# Side-chain substitutions in a nanobody against a DUF5615 protein

The target was a DUF5615 domain-containing protein from Chloroflexota.

Target sequence: MILLDHCVPRRYLRLLHEWGYDATLITEHIPADAPDRDVIALAIKLGAPLLTADLDFANILDYPPSDYGGIVVIRYEIQHEAEIDQTLQSALDDLYRDDLRGALVIVASGRYRVRR

Starting nanobody, numbered sequentially along the chain: EVQLVESGGGLVQPGGSLRLSCAASGVTRGIKKVGWFRQAPGKGREFVATHLSSSDGDRTNYADSVKGRFTISRDNAGNSVYLQMNSLRAEDTAVYYCLFQTIAYGPFIEVSLYWGQGTQVTVSS

A model of the two together, with the target as the first chain:
């Protein structure tokens, strides 16, 4: 189950299900205006990888990757949306299950990076 | 600069065969995965086949809709990928795109995706 942060375009819920992933919106569990610490605490409680477009979650001093079931940050750009979608799908297909745990994944147009 | 050149598409009757080719130039990093995707009009791009090279041997994966009919292969140098398409059906009509996925190791792992421009396959009477 992948937890979608509110800053991620809502269409990703449909895309994740089409790609064969189980996913849920953060707003089904906590208020949409919840602070970042509540978002990440929920991800820990659910044991869920977090999908976000908020680059604050890429700060490894604030959010050490080893503490989480996976942090996936998309650098979303409307003008490159199709390529970002394809890159995200490839990253999830390559890393889902055992390899996503403890990983920070930064997805950009045409490439992704993994840090542990 | 990485460049991909696809060829081999065309018009074919149901039950016929085609062989797609995709050649990469300018690749300076290791090639982790190569593959084929397709897109029919009005639909999203869908997975067809991938070939993963590893020290333990090659692995292939196919979409259920093409298993037993399509075969992915690579040349010995690894810079070309092929898709043999047999027993073609009308639903195989699409633009076919090759994918080369490179990997670089360092302080972090970086994976880059390169897509071809597409080649049209049309299966019609």
């Amino acid at each position: 189950m992948i937890l979608l942060d509110h800053c991620v375009p809502r269409r990703y819920l449909r895309l994740l299900h089409e790609w064969g992933y189980d996913a849920t919106l953060i707003t089904e569990h906590i208020p949409a205006d919840a602070p970042d610490r509540d978002v990440i605490a929920l991800a820990i409680k659910l044991g869920a990888p977090l999908l976000t477009a908020d680059l604050d979650f890429a700060n490894i001093l604030d959010y050490p990757p080893s503490d989480y079931g996976g942090i996936v940050v998309i650098r979303y750009e409307i003008q490159h949306e199709a390529e970002i979608d394809q890159t995200l799908q490839s990253a999830l297909d390559d890393l889902y299950r055992d390899d996503l745990r403890g990983a920070l994944v930064i997805v950009a147009s045409g490439r992704y990076r993994v840090r542990r | 600069e990485v460049q991909l050149v696809e060829s081999g598409g065309g018009l074919v009757q149901p039950g016929g065969s085609l062989r797609l080719s995709c050649a990469a130039s300018g690749v300076t990093r290791g090639i982790k995965k190569v593959g084929w995707f397709r897109q029919a009009p009005g639909k999203g791009r869908e997975f067809v086949a991938t070939h993963l090279s590893s020290s333990d041997g090659d692995r292939t994966n196919y979409a259920d809709s093409v298993k037993g009919r399509f075969t992915i292969s690579r040349d010995n140098a690894g810079n070309s990928v092929y898709l043999q398409m047999n027993s073609l059906r009308a639903e195989d009509t699409a633009v076919y795109y090759c994918l080369f996925q490179t990997i670089a190791y360092g302080p972090f792992i970086e994976v880059s995706l390169y897509w071809g421009q597409g080649t049209q396959v049309t299966v019609s009477s």

All structures and outcomes here were computed predictions, not laboratory measurements.

## Phe108Trp

The first candidate changed the binder's CDR3 residue Phe108, which lay against target Arg113 and Arg115. Phe108Trp improved predicted engagement over the starting design and became the running best. Tryptophan kept those contacts and reached target Leu104, Ile106 and Val114, so its larger ring probably buried more hydrophobic surface.

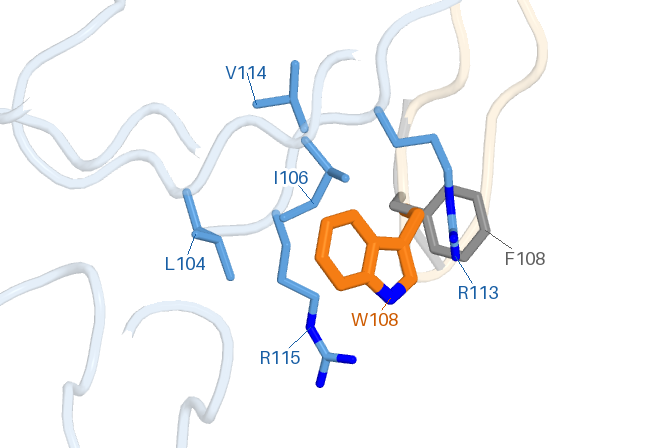
Phe108Trp beside target Leu104, Ile106, Arg113, Val114 and Arg115, with the old side chain gray, the new one orange and target residues blue. Only one of the repeated predictions is pictured each time, with dashes for its possible hydrogen bonds; the description keeps to bonds found in a majority of the models.

## Lys33Arg

In CDR1, Lys33 formed a salt bridge with target Asp94. Lys33Arg was expected to weaken binding and was dropped. Arginine made the same bridge, so the contacts did not explain the loss.

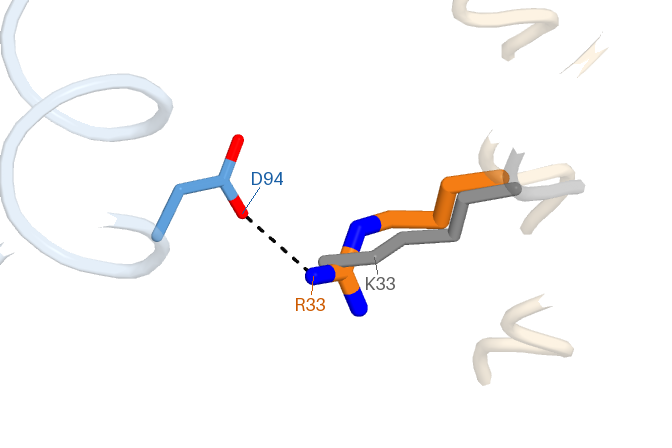
Lys33Arg with target Asp94.

## Gln101Glu

CDR3 residue Gln101 hydrogen-bonded to target Ser90 and Asp94. In the Gln101Glu variant, the modelled interaction was strengthened, making this the running best. The result was counterintuitive, because those hydrogen bonds disappeared and a negative charge now sat near Asp94. Binder Leu113 gained packing against target Thr87, which may have helped.

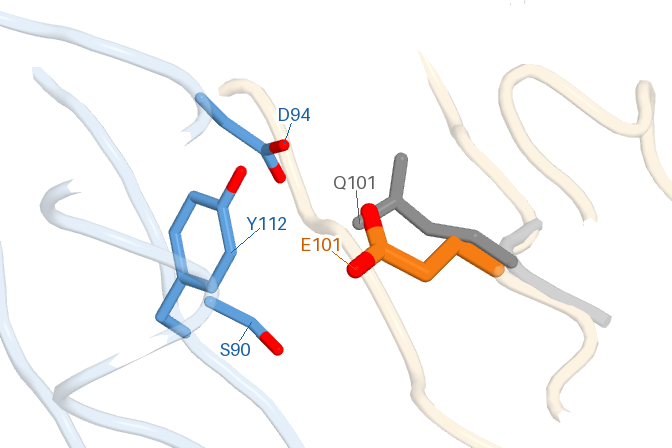
Gln101Glu with target Ser90, Asp94 and Tyr112.

## Lys32Arg, Ile109Val and Glu110Gly

CDR1 residue Lys32 formed a salt bridge with target Asp94. In CDR3, Ile109 shared a backbone hydrogen bond with target Val114, while Glu110 paired with target Arg111 and rested against Arg113. With all three substituted, predicted affinity went down, and the candidate was discarded.

The binder adopted a different pose. Arg32 kept the bridge, but Val109 bonded to the backbone of target Tyr112, and Gly110 only grazed the target. Flexible glycine may have loosened the strand pairing, although no substitution was isolated.

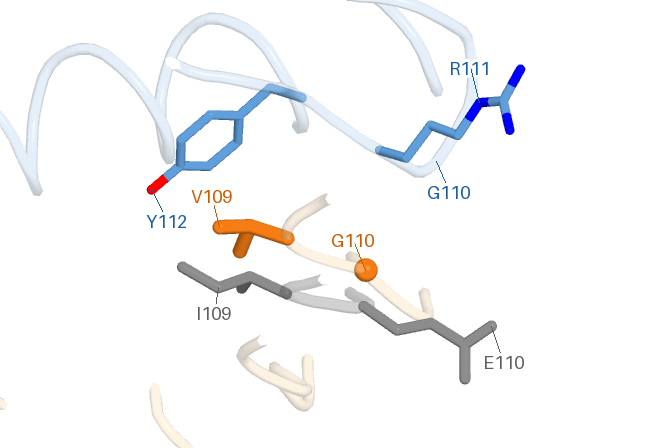
Ile109Val and Glu110Gly with target Gly110, Arg111 and Tyr112, the old binder superimposed on the new pose.

## Leu113Phe

CDR3 residue Leu113 packed against target Thr87 and Tyr112 and hydrogen-bonded to the backbone of target Gly110. Predicted binding of the Leu113Phe variant was far weaker than that of the running best, so leucine stayed. Phenylalanine kept these interactions and added packing with target Ser90, Gly110 and Arg111. The rigid ring probably crowded the site, a reminder that more contact need not mean a better fit.

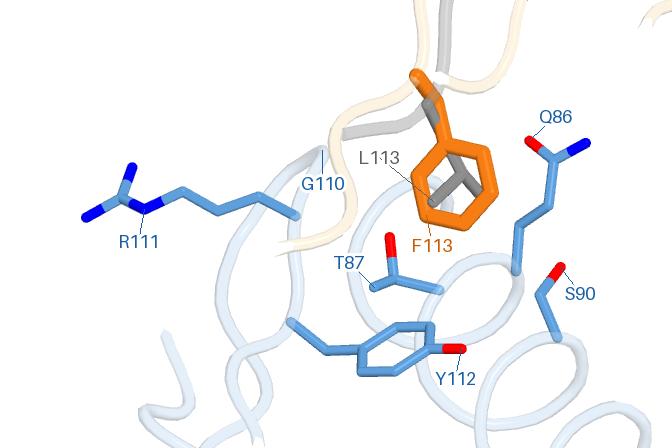
Leu113Phe with target Gln86, Thr87, Ser90, Gly110, Arg111 and Tyr112.

## Glu101Ser, Glu110Met and Leu113Phe

This candidate replaced Glu101 near target Asp94, Glu110 on target Arg111 and Arg113, and Leu113 on target Thr87 and Tyr112. The mutant was expected to bind far less avidly than the running best and was rejected. Ser101 made no lasting contact, Met110 packed against both arginines without a salt bridge, and Phe113 sat as in the previous candidate. Since Leu113Phe alone had caused a large predicted loss, little could be concluded about the other two.

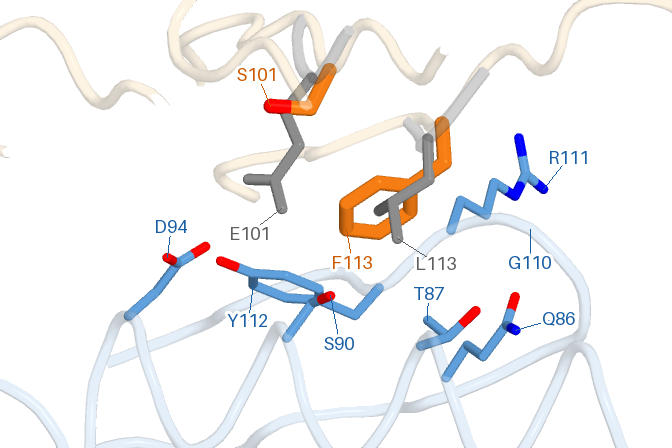
Leu113Phe and Glu101Ser with target residues including Thr87, Ser90, Asp94 and Tyr112.

## Glu101Arg, Ile109Val and Leu113Val

Here the original residues were Glu101 beside target Asp94, Ile109 bonded to target Val114, and Leu113 against target Thr87 and Tyr112. The substitutions greatly reduced predicted engagement and were not kept. Arg101 gained a salt bridge with Asp94 and packing against target Ser90, and both valines preserved their backbone bonds. Val113, however, lost leucine's packing. It may have been too short for the site, though the blame could not be assigned.

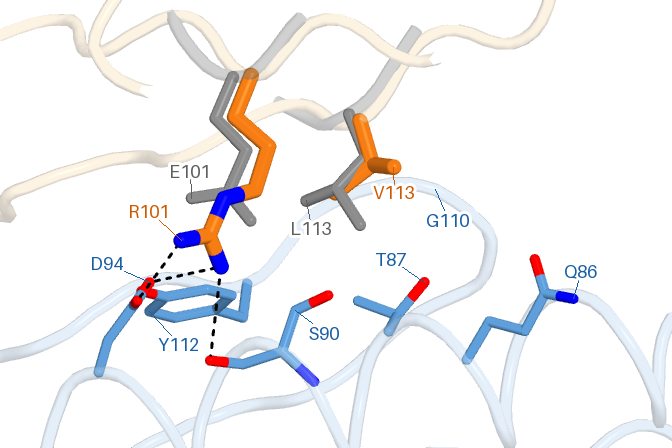
Leu113Val and Glu101Arg with target residues including Thr87, Ser90, Asp94 and Tyr112.

## Ser55Arg

Ser55 in CDR2 had no persistent contact with the target. Ser55Arg was expected to leave binding about unchanged, and the running best stood. Arginine found no steady partner either, presumably because the position lay away from the interface.

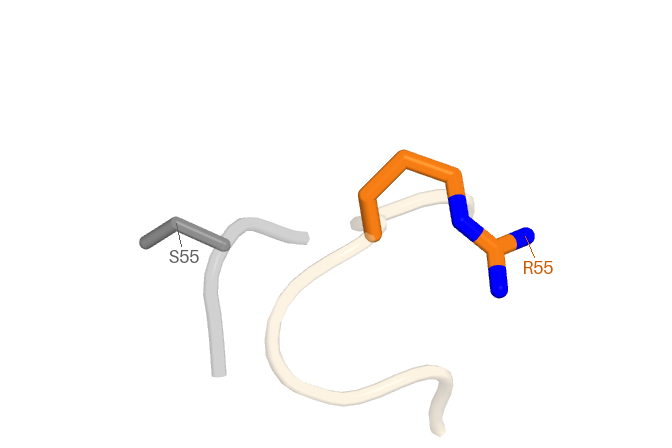
Ser55Arg, with the old binder superimposed on the new pose and no target residue close enough to draw.

## Lys32Leu, Leu52Arg and Ser112Asn

Lys32 bridged to target Asp94, CDR2 residue Leu52 made no stable contact, and CDR3 residue Ser112 brushed target Gly110 and Arg111. In the triple variant, the modelled interaction was strengthened, and it became the running best.

Leu32 gave up its bridge and only skimmed the target. Arg52 took up a bridge to Asp94, also packing against that residue and hydrogen-bonding to its backbone, while Asn112 packed against Arg111. Approaching Asp94 from CDR2 may have been more favorable, but the credit belonged to the combination.

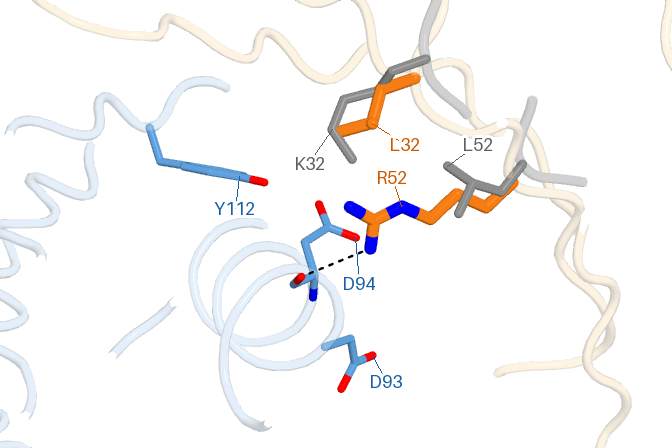
Leu52Arg and Lys32Leu with target Asp93, Asp94 and Tyr112.

## Gly30Pro, Arg52Phe and Pro107Asp

Gly30 in CDR1 made no steady contact, Arg52 gripped target Asp94, and Pro107 in CDR3 lightly touched target Val114 and Arg115. Predicted affinity stayed roughly level, and the substitutions were not adopted. Phe52 retained only the packing against Asp94, Pro30 and Asp107 added no contacts, and binder Leu113 gained packing on target Gly110. Either the polar bonds of Arg52 were dispensable or other changes offset their loss.

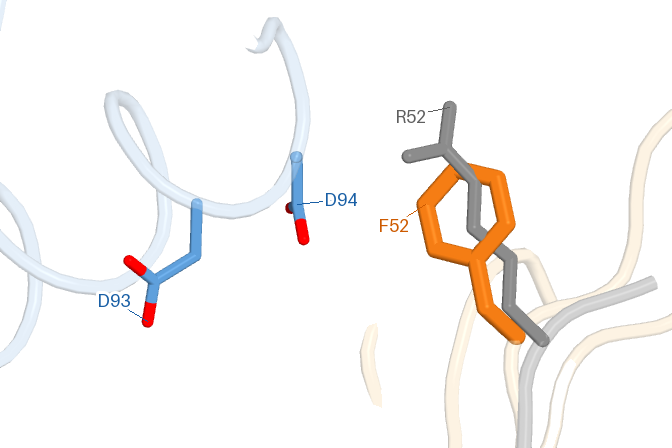
Arg52Phe with target Asp93 and Asp94.

## Glu110Ile

Glu110 lay against target Arg111 and Arg113, forming a salt bridge with the former. Predicted binding of the Glu110Ile variant was on par with the running best, which was retained. Isoleucine kept the packing without the bridge. Covering the arginines' aliphatic stems apparently served about as well as pairing with a charge.

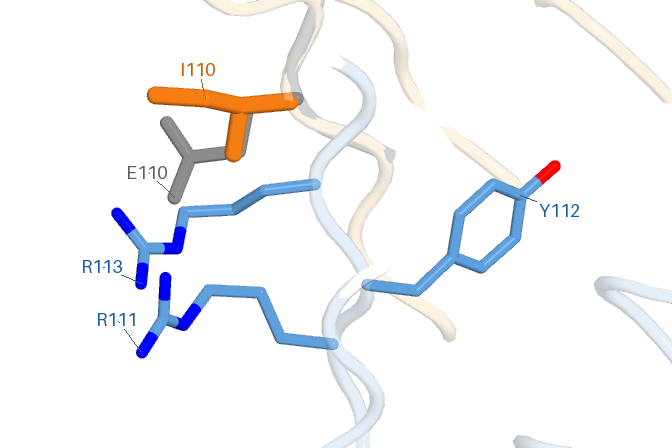
Glu110Ile with target Arg111, Tyr112 and Arg113.

## Leu32Tyr, Pro107Asn and Asn112His

Leu32 skimmed target Asp94 and Tyr112, Pro107 grazed target Val114 and Arg115, and Asn112 packed against target Arg111. The triple mutant was expected to bind less avidly and was set aside. Tyr32 packed against Asp94, while Asn107 and His112 kept their predecessors' contacts. Nothing in these contacts clearly accounted for the decline.

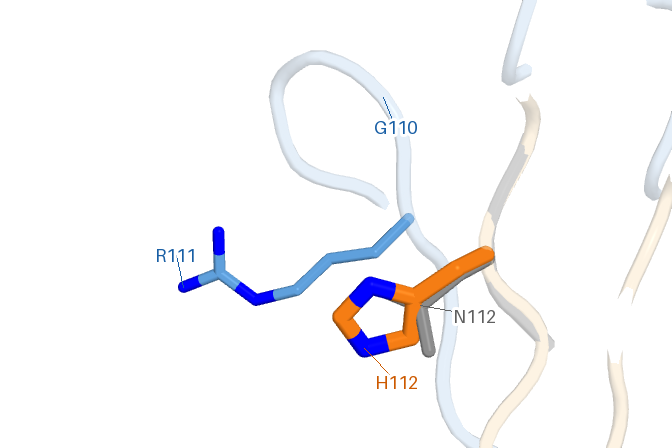
Asn112His with target Gly110 and Arg111.

## Glu101Gln

In the running best, Glu101 now hydrogen-bonded to target Ser90 while remaining near Asp94. Reverting it with Glu101Gln reduced predicted engagement, so glutamate stayed. Glutamine bonded to both residues, but binder Arg52 lost its hydrogen bond to the Asp94 backbone. Glutamate had now outperformed glutamine in two backgrounds, perhaps by influencing how neighboring binder residues settled.

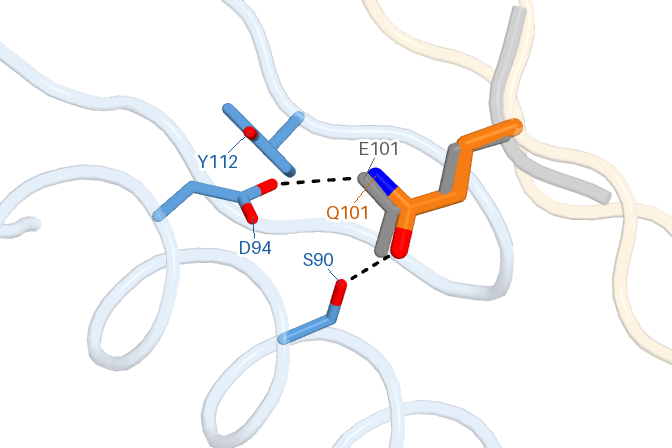
Glu101Gln with target Ser90, Asp94 and Tyr112.

## Glu101Asn

This candidate again replaced Glu101, the partner of target Ser90. Glu101Asn was expected to weaken binding and was dropped. Asparagine kept that hydrogen bond, but binder Leu113 lost its packing on target Tyr112, and binder Arg59 came near the like-charged target Arg97. Removing the apparent repulsion from Asp94 again failed to help, possibly because the surrounding interface shifted.

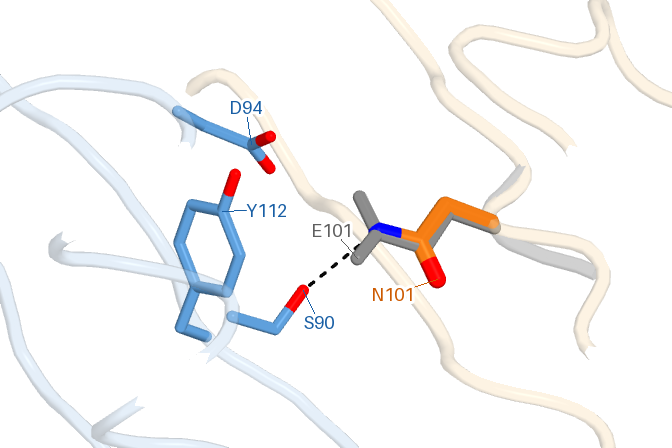
Glu101Asn with target Ser90, Asp94 and Tyr112.

## Val111Tyr

CDR3 residue Val111 packed against target Tyr112 and shared a backbone hydrogen bond with it. In the Val111Tyr variant, the modelled interaction was weakened, so valine remained. Tyrosine kept both interactions and reached target Val114, and binder Glu101 gained a hydrogen bond to Tyr112. However, binder Arg52 lost its bond to the target Asp94 backbone, and Leu113 left target Thr87. The bulky ring probably displaced its neighbors.

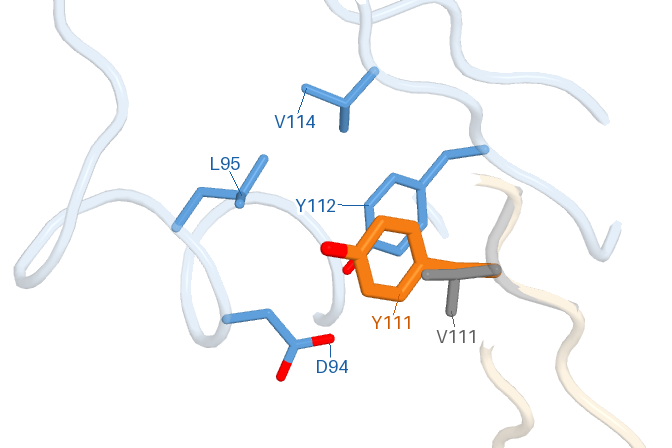
Val111Tyr with target Asp94, Leu95, Tyr112 and Val114.

## Leu99Ile

Leu99 in CDR3 made only glancing contact with target Ser90. With Leu99Ile, predicted affinity fell, and leucine was kept. Isoleucine had no steady contact, binder Leu113 lost its packing on target Tyr112, and binder Arg59 approached target Arg97. Branching closer to the backbone may have disturbed the base of the loop.

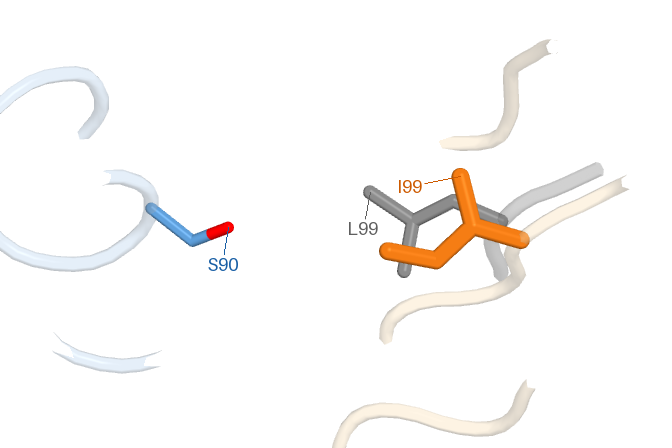
Leu99Ile with target Ser90.

## The overall best design

The best design carried Lys32Leu, Leu52Arg, Gln101Glu, Phe108Trp and Ser112Asn. It was predicted to bind far better than the starting nanobody, with a confidently modelled interface.

Final sequence: EVQLVESGGGLVQPGGSLRLSCAASGVTRGILKVGWFRQAPGKGREFVATHRSSSDGDRTNYADSVKGRFTISRDNAGNSVYLQMNSLRAEDTAVYYCLFETIAYGPWIEVNLYWGQGTQVTVSS

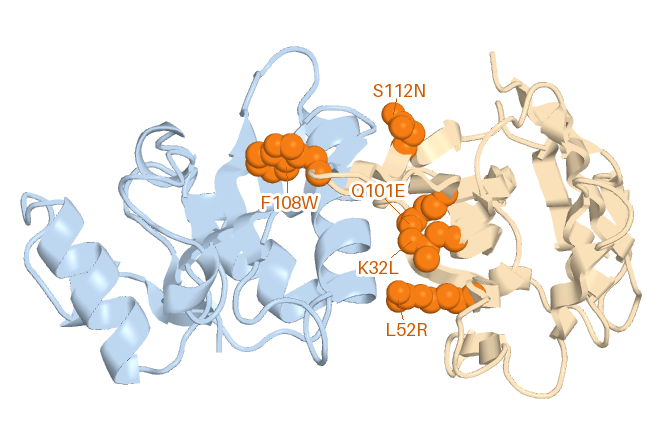
The final complex, with the target pale blue, the binder pale orange and side chains that differ from the start as orange spheres.

## What this target wants from a binder

The predictions favored a CDR3 that paired with a target strand, with the backbones of binder Ile109, Val111 and Leu113 bonding to target Val114, Tyr112 and Gly110. Along this stretch, they favored a large aromatic, tryptophan, at binder position 108 to cover target Leu104 and Ile106, compact valine at 111, and leucine at 113. Position 110 accepted glutamate or isoleucine against the target's arginines, and Asn112 packed against target Arg111.

On the target's helical surface, the favored design placed Lys33 and Arg52 around Asp94, although the need for arginine was unproven. Glutamate was preferred at binder position 101, bonding to target Ser90 despite the nearby negative charge. Framework residues Arg45 and Trp115 rested against target Gln86.

The predictions argued against phenylalanine at binder position 113, tyrosine at 111, glutamine or asparagine at 101, and even the conservative Lys33Arg and Leu99Ile. Glycine at 110 and valine at 113 were suspect, but appeared only in combinations. Overall, the predictions favored added bulk only where it left neighboring contacts intact.